The target is human gamma-aminobutyric acid receptor-associated protein: MKFVYKEEHPFEKRRSEGEKIRKKYPDRVPVIVEKAPKARIGDLDKKKYLVPSDLTVGQFYFLIRKRIHLRAEDALFFFVNNVIPPTSATMGQLYQEHHEEDFFLYIAYSDESVYG

The starting design is an 84-residue minibinder: GHEKQEEFLRAVLKFARENGGKKEFVSDVSEAISGYRSARAAGASDSTLKEYLLELIMALEDFADDNDEDDEANALIPMVVPLL

Folding the sequences together gives this model.
Amino acid sequence: MKFVYKEEHPFEKRRSEGEKIRKKYPDRVPVIVEKAPKARIGDLDKKKYLVPSDLTVGQFYFLIRKRIHLRAEDALFFFVNNVIPPTSATMGQLYQEHHEEDFFLYIAYSDESVYG
Amino acid sequence: GHEKQEEFLRAVLKFARENGGKKEFVSDVSEAISGYRSARAAGASDSTLKEYLLELIMALEDFADDNDEDDEANALIPMVVPLL
Repeated sequence: MKFVYKEEHPFEKRRSEGEKIRKKYPDRVPVIVEKAPKARIGDLDKKKYLVPSDLTVGQFYFLIRKRIHLRAEDALFFFVNNVIPPTSATMGQLYQEHHEEDFFLYIAYSDESVYG
Repeated sequence: GHEKQEEFLRAVLKFARENGGKKEFVSDVSEAISGYRSARAAGASDSTLKEYLLELIMALEDFADDNDEDDEANALIPMVVPLL
């Protein structure tokens, strides 16, 4: 999956920041959230979120819907490593399974149930 | 009860007012707290009330992010999680 955050921030800086966050706030997880390349949906005003690890994916989904100003009838899907995560998982569980070597979790969002 | 929720709301509002140079932050916090209290008075579901608490988490996270991971804002966020 392709993320603009990685193009704008060198790996060594991302890794240093992610490691520092995880050491200082072990109950929080750093997450990068970006629009999928071909998605026809609103943009976010920022990409990086430091999220409580006990928050569910469904609760984070609600927050992102609100930030992109979606109506109740508008579709929204998350993708982590090209897979839609279960809403009942915690953000901590998702982070543990899918974080990258820079200590960030990367999530793409789309209006369609297929990444791309 | 809702005594722990109100204690948290007061702590966040106090913090926001003390950091009043961030007008958008104070406004976001005030709106979420007002929404919570109005919804509760109207008999709204726990699910609806929790949505206002999530909005407070996000406002605090935005403030911390904008202010070099402000320690006080980051200390308030874990106080909400047990209330969800």

The site has a hydrophobic middle, including target L50, V51, P52, L55, F62 and L63. Around it lie target Y25 and the positively charged R28, K46, K66 and R67. The binder faces this surface with helices 3 and 4 and the loop between them. All structures and changes in binding here are computed predictions, not measurements. Each mutant is compared with the current lead, initially the starting design.

What does E51->V do in binder helix 3, where the glutamate rests against target F62?

Result: The mutant underperforms in silico. The valine loses target F62 and only grazes K66, so it may lack the reach or the charge that suits this spot.

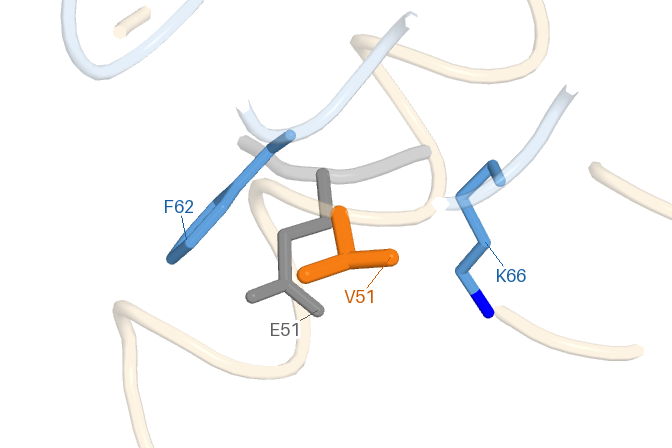
E51->V beside target F62 and K66, with the old side chain gray, the new one orange and target residues blue. The close-ups each come from a single predicted structure, whose polar contacts are dashed; the text counts only contacts that most of the models share.

How about E51->K with M58->Q, which also replaces a helix 3 methionine lying against target Y49, L63 and R67?

Result: This pair underperforms badly in silico. The binder sits differently, with its lysine making no lasting contact and its glutamine hydrogen-bonding to target K66. Either mutation could be responsible.

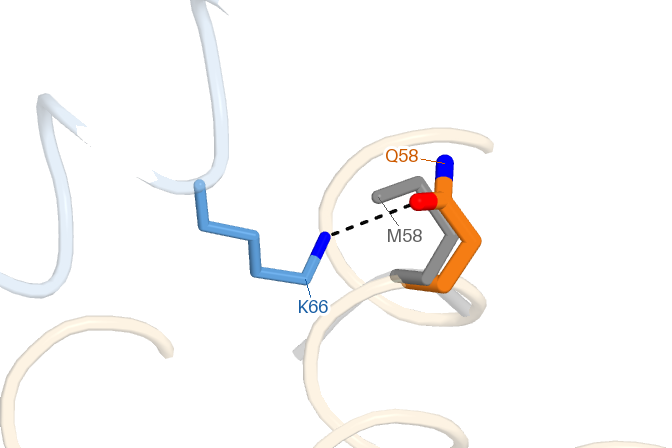
M58->Q near target K66, with the earlier binder overlaid on the mutant's pose.

Binder E61, in helix 3, forms a salt bridge with target K46, touches Y49 and L50, and hydrogen-bonds to the L50 backbone. Binder N74, in helix 4, hydrogen-bonds to target Y25 and R28. What follows from E61->M plus N74->H?

Result: The mutant roughly ties in silico and is not kept. The methionine meets target V51, while the histidine holds on to target Y25 and R28. New nonpolar contact may offset the lost polar bonds.

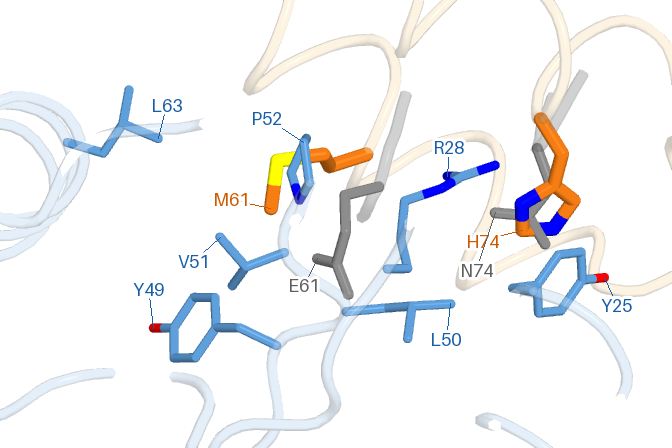
E61->M and N74->H among target Y25, R28, L50 and V51.

In helix 4, binder I77 lies against target R28 and P52. What if I77->D accompanies N74->D, at the position bonding to target Y25 and R28?

Result: It underperforms by a wide margin in silico, and the binder cannot be placed reliably. Acids might seem suited to target R28, but stripping water from them could cost more than they gain.

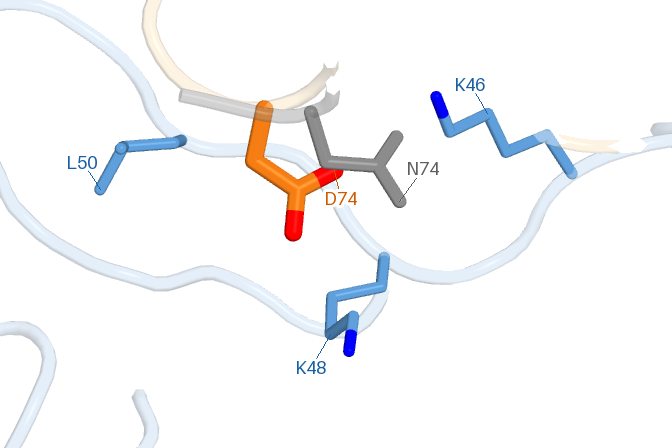
N74->D with target K46, K48 and L50, the earlier binder superimposed on the mutant's pose.

Binder L54, in helix 3, nestles among target Q59, F62 and L63. How does L54->M fare?

Result: In silico, it underperforms severely. The methionine touches target L55 and L63 but leaves Q59 and F62, and binder E61 loses its bond to the target L50 backbone. Both side chains are hydrophobic, so shape probably matters.

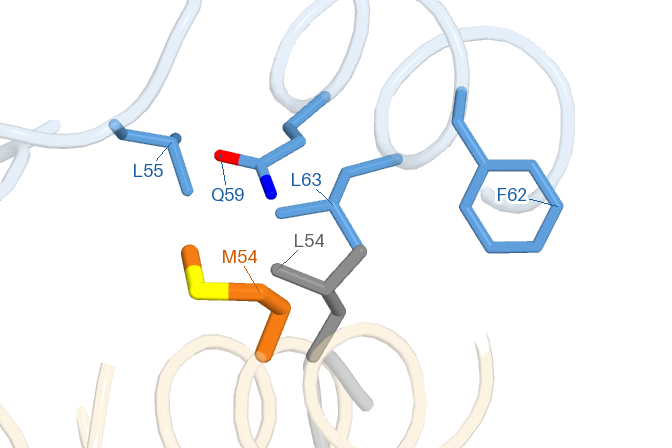
L54->M amid target L55, Q59, F62 and L63.

Binder D62, in helix 3, forms salt bridges with target K46 and R67. What happens with D62->Q and, beside target Y25 and R28, N74->F?

Result: The combination greatly underperforms in silico, with no dependable bound arrangement. Losing both a charge and a hydrogen-bonding side chain is a plausible cause, though their effects cannot be separated.

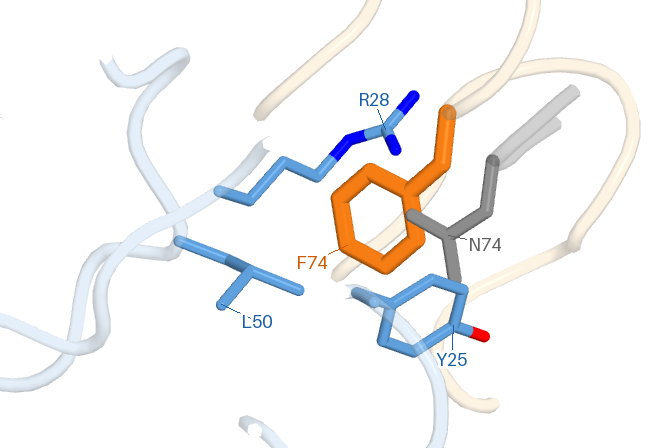
N74->F beside target Y25, R28 and L50.

What does L54->N do to the binder position facing target Q59, F62 and L63?

Result: The mutant heavily underperforms in silico, and its placement becomes uncertain. A small polar amide probably cannot cover this hydrophobic patch as leucine does.

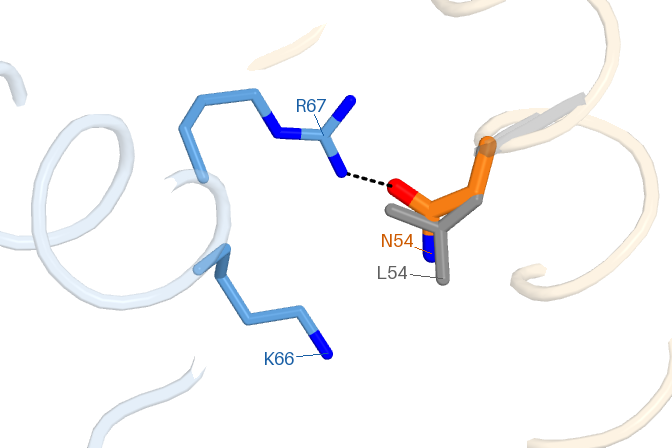
L54->N with target K66 and R67, the earlier binder laid over the mutant's pose.

Binder E69, in the loop, makes a backbone hydrogen bond with target Y25, and binder P78, in helix 4, just brushes target D27. What comes of E69->D with P78->D?

Result: This mutant outperforms in silico and becomes the current lead. Binder D69 rests against target Y25, while binder D78 forms a salt bridge with target R28, which also gains contact with binder N74. A better hold on that arginine may explain the gain, but neither mutation is tested alone.

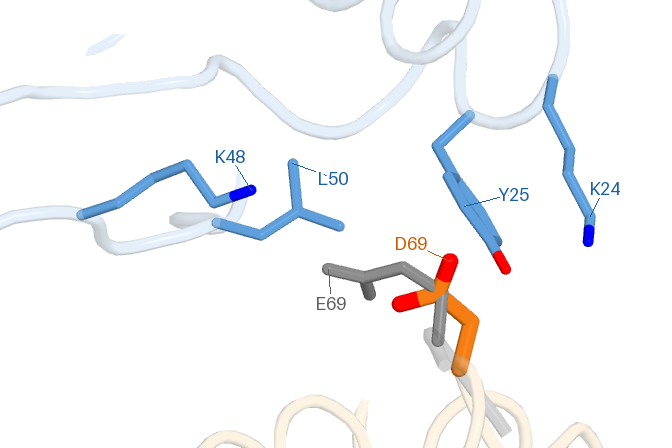
E69->D near target K24, Y25, K48 and L50.

Binder M58 now touches target Y49 and L63, and binder I77 touches target R28. How do M58->I and I77->Q perform together?

Result: They underperform sharply in silico. The binder shifts, its new isoleucine meeting target K66 and R67 and its glutamine only skimming R28 and L50. The shift separates binder E51 from target F62 and binder L54 from target Q59, which probably contributes.

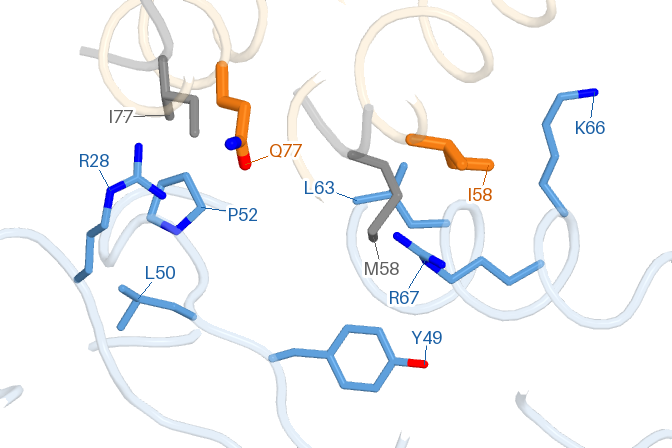
M58->I and I77->Q with target R28, Y49, L63, K66 and R67.

In helix 3, binder L54 contacts target L55, Q59, F62 and L63, while binder I57 hardly reaches target P52 and L55. What about L54->V with I57->N?

Result: The mutant falls far short in silico, with no convincing placement. Losing the leucine is the likelier cause, given the single mutations there, although the asparagine may contribute.

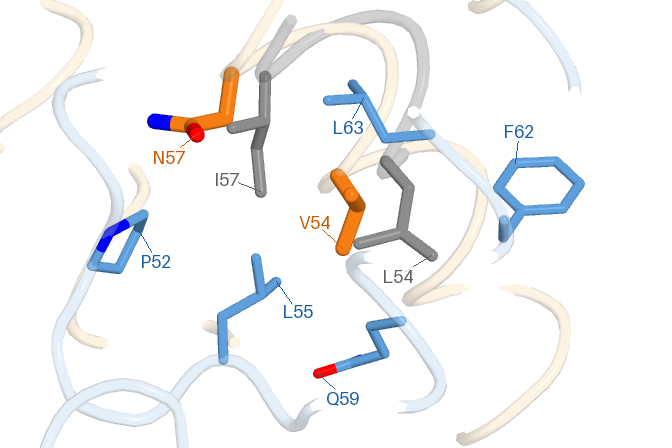
L54->V and I57->N facing target P52, L55, Q59, F62 and L63.

Binder E61 bonds to target K46 and L50, and the binder's last residue, L84, lightly touches target L55 and Q59. Where do E61->L and L84->S leave things?

Result: The mutant is about level in silico, so the current lead stays. The new leucine meets target P52, and binder D66 picks up a salt bridge with target K46, perhaps compensating for the glutamate.

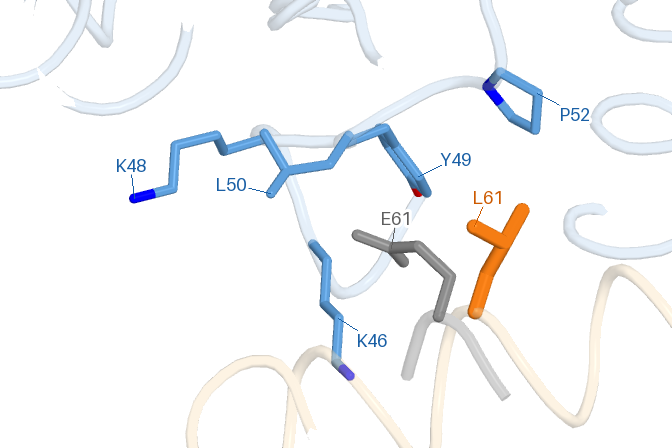
E61->L among target K46, K48, Y49, L50 and P52.

Binder I57 sits at the fringe of target P52 and L55, while binder N74 engages target Y25 and R28. What is the effect of I57->L with N74->H?

Result: The pair slightly outperforms in silico, and both mutations carry forward. The leucine settles against target P52, and the histidine keeps contact with target Y25 and hydrogen bonds with R28. Binder E61 loses its salt bridge to target K46. Closer packing may supply the small net gain, though the credit cannot be divided.

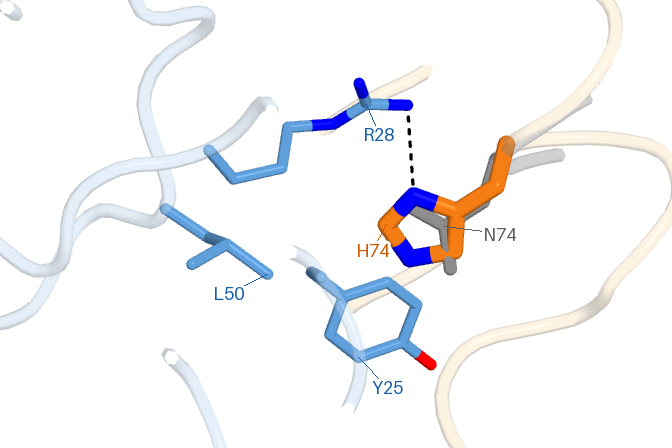
N74->H next to target Y25, R28 and L50.

Binder E51 still leans on target F62. What does E51->K do alone?

Result: It underperforms in silico. The lysine also reaches target F62, so contacts do not explain the drop. A positive charge may be unwelcome near target K66.

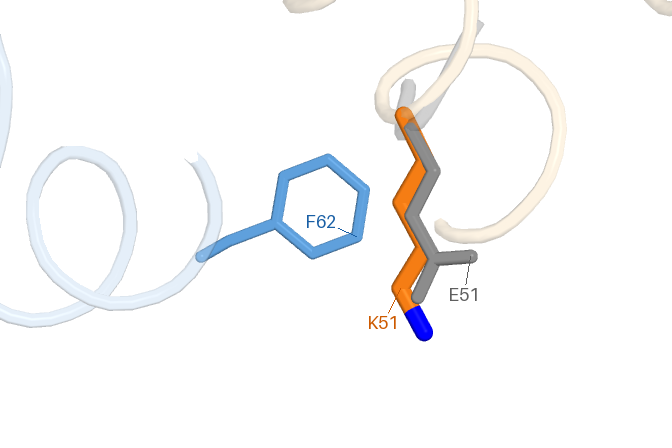
E51->K beside target F62.

In the current lead, binder E61 only brushes target L50, V51 and P52. How does E61->M fare here?

Result: The mutant outperforms in silico and takes over as the current lead. The methionine lies against target V51 and P52, and binder H74 gains packing with target R28. The same mutation was part of a tie earlier, possibly because the glutamate then had polar bonds to lose.

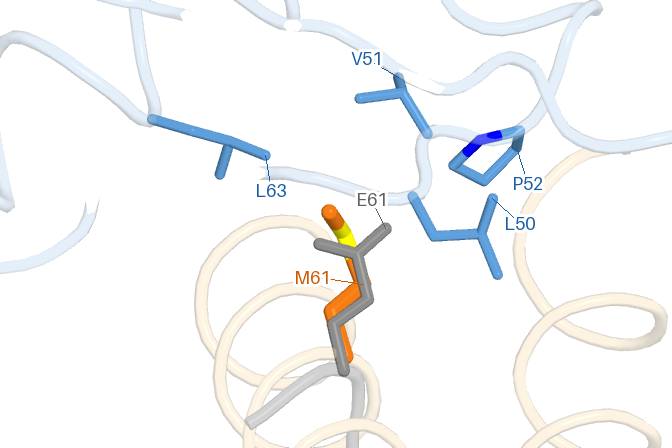
E61->M with target L50, V51, P52 and L63.

What about S27->R and V29->A, at binder helix 2 positions with no persistent target contact?

Result: Performance is essentially unchanged in silico, and neither mutation is kept. Some packing drops away elsewhere, but both new residues stay off the interface, which likely explains the tie.

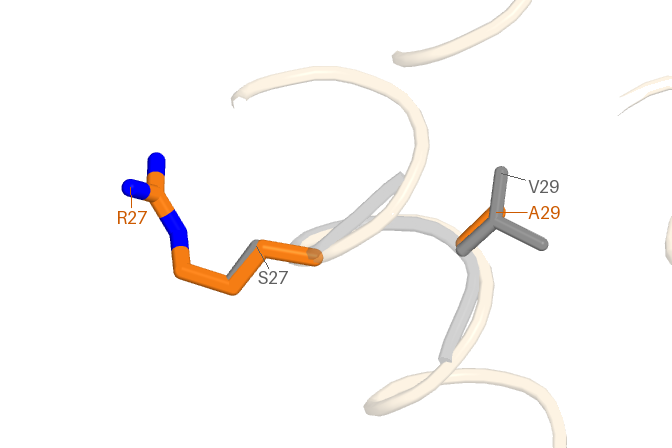
S27->R and V29->A, with no target residue near enough to draw.

Binder M58 now lies against target L63 and R67. What happens with M58->D?

Result: The mutant about matches the current lead in silico without replacing it. The aspartate still touches target L63 and forms a salt bridge with R67, so charge pairing may make up for the smaller nonpolar surface.

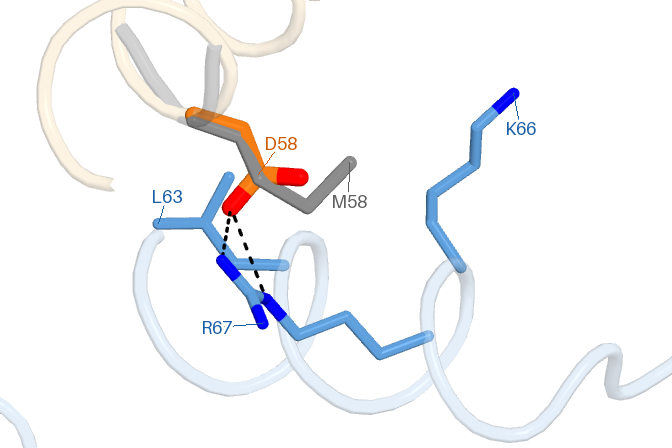
M58->D near target L63, K66 and R67.

Binder E51 touches target F62, and binder D62 pairs with target K46 and R67. What do E51->L and D62->Q bring?

Result: Together they underperform in silico. The leucine keeps contact with target F62, but the glutamine offers a hydrogen bond to target R67 in place of the salt bridges. Removing negative charge beside a positive rim is the likely cost.

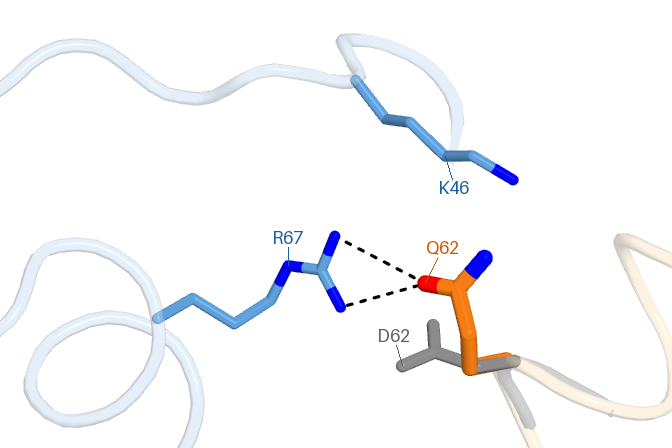
D62->Q facing target K46 and R67.

Binder E55, in helix 3, forms a salt bridge with target K66, while binder H74 touches target Y25 and hydrogen-bonds to R28. How does E55->N with H74->W compare?

Result: In silico, the mutant underperforms. The asparagine scarcely reaches target F62 and K66. The tryptophan lies against target R28, L50 and P52 but gives up Y25 and the hydrogen bonds. Added bulk apparently does not repay the polar contacts lost across the pair.

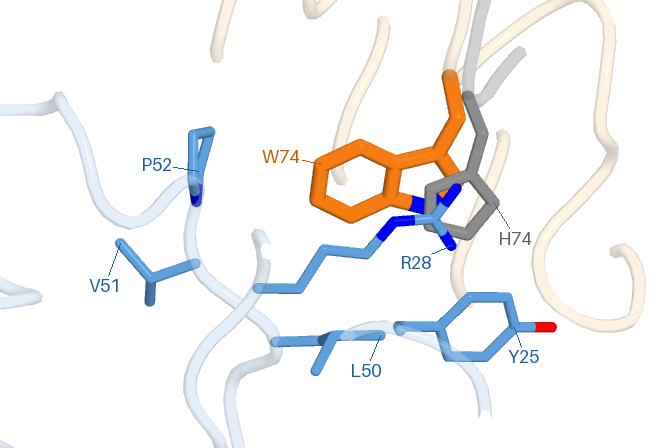
H74->W among target Y25, R28, L50, V51 and P52.

The best design overall carries I57->L, M61 from E61->M, E69->D, N74->H and P78->D. It far outperforms the start in silico, and its interface is predicted with confidence.

Its sequence is: GHEKQEEFLRAVLKFARENGGKKEFVSDVSEAISGYRSARAAGASDSTLKEYLLELLMALMDFADDNDDDDEAHALIDMVVPLL

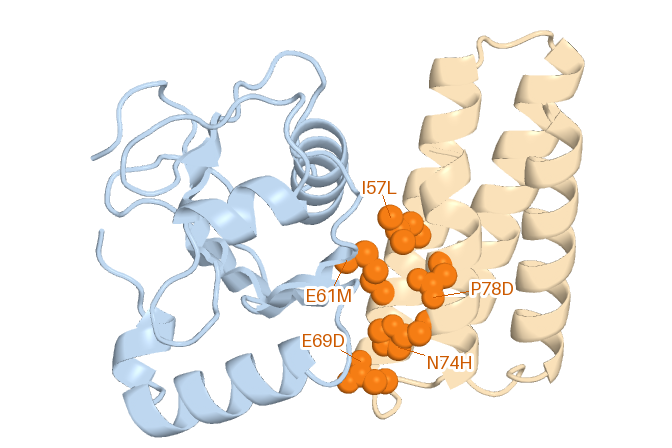
The final complex, with the target pale blue, the binder pale orange and side chains that differ from the start as orange spheres.

For this target, the predictions favor a closely fitted hydrophobic center with acidic edges. Binder L54, against target Q59, F62 and L63, shows the clearest preference, since even methionine fares much worse there. Binder M61 suits target V51 and P52, and binder L57, I77 and V81 extend the nonpolar face. Binder position 58 accepts methionine or aspartate between target L63 and R67.

At the edges, the favored design keeps binder E51 against target F62 and pairs binder E55 with target K66, binder D62 with target K46 and R67, binder D65 with target K46, and binder D78 with target R28. Binder D69 rests on target Y25, and histidine or asparagine at binder position 74 supplies hydrogen bonds nearby.

The predictions argue against replacing binder L54 or E51. Judging only from paired mutations, they also discourage polar residues at binder position 77, aspartate or large aromatics at 74, and removing the acids at 55 and 62.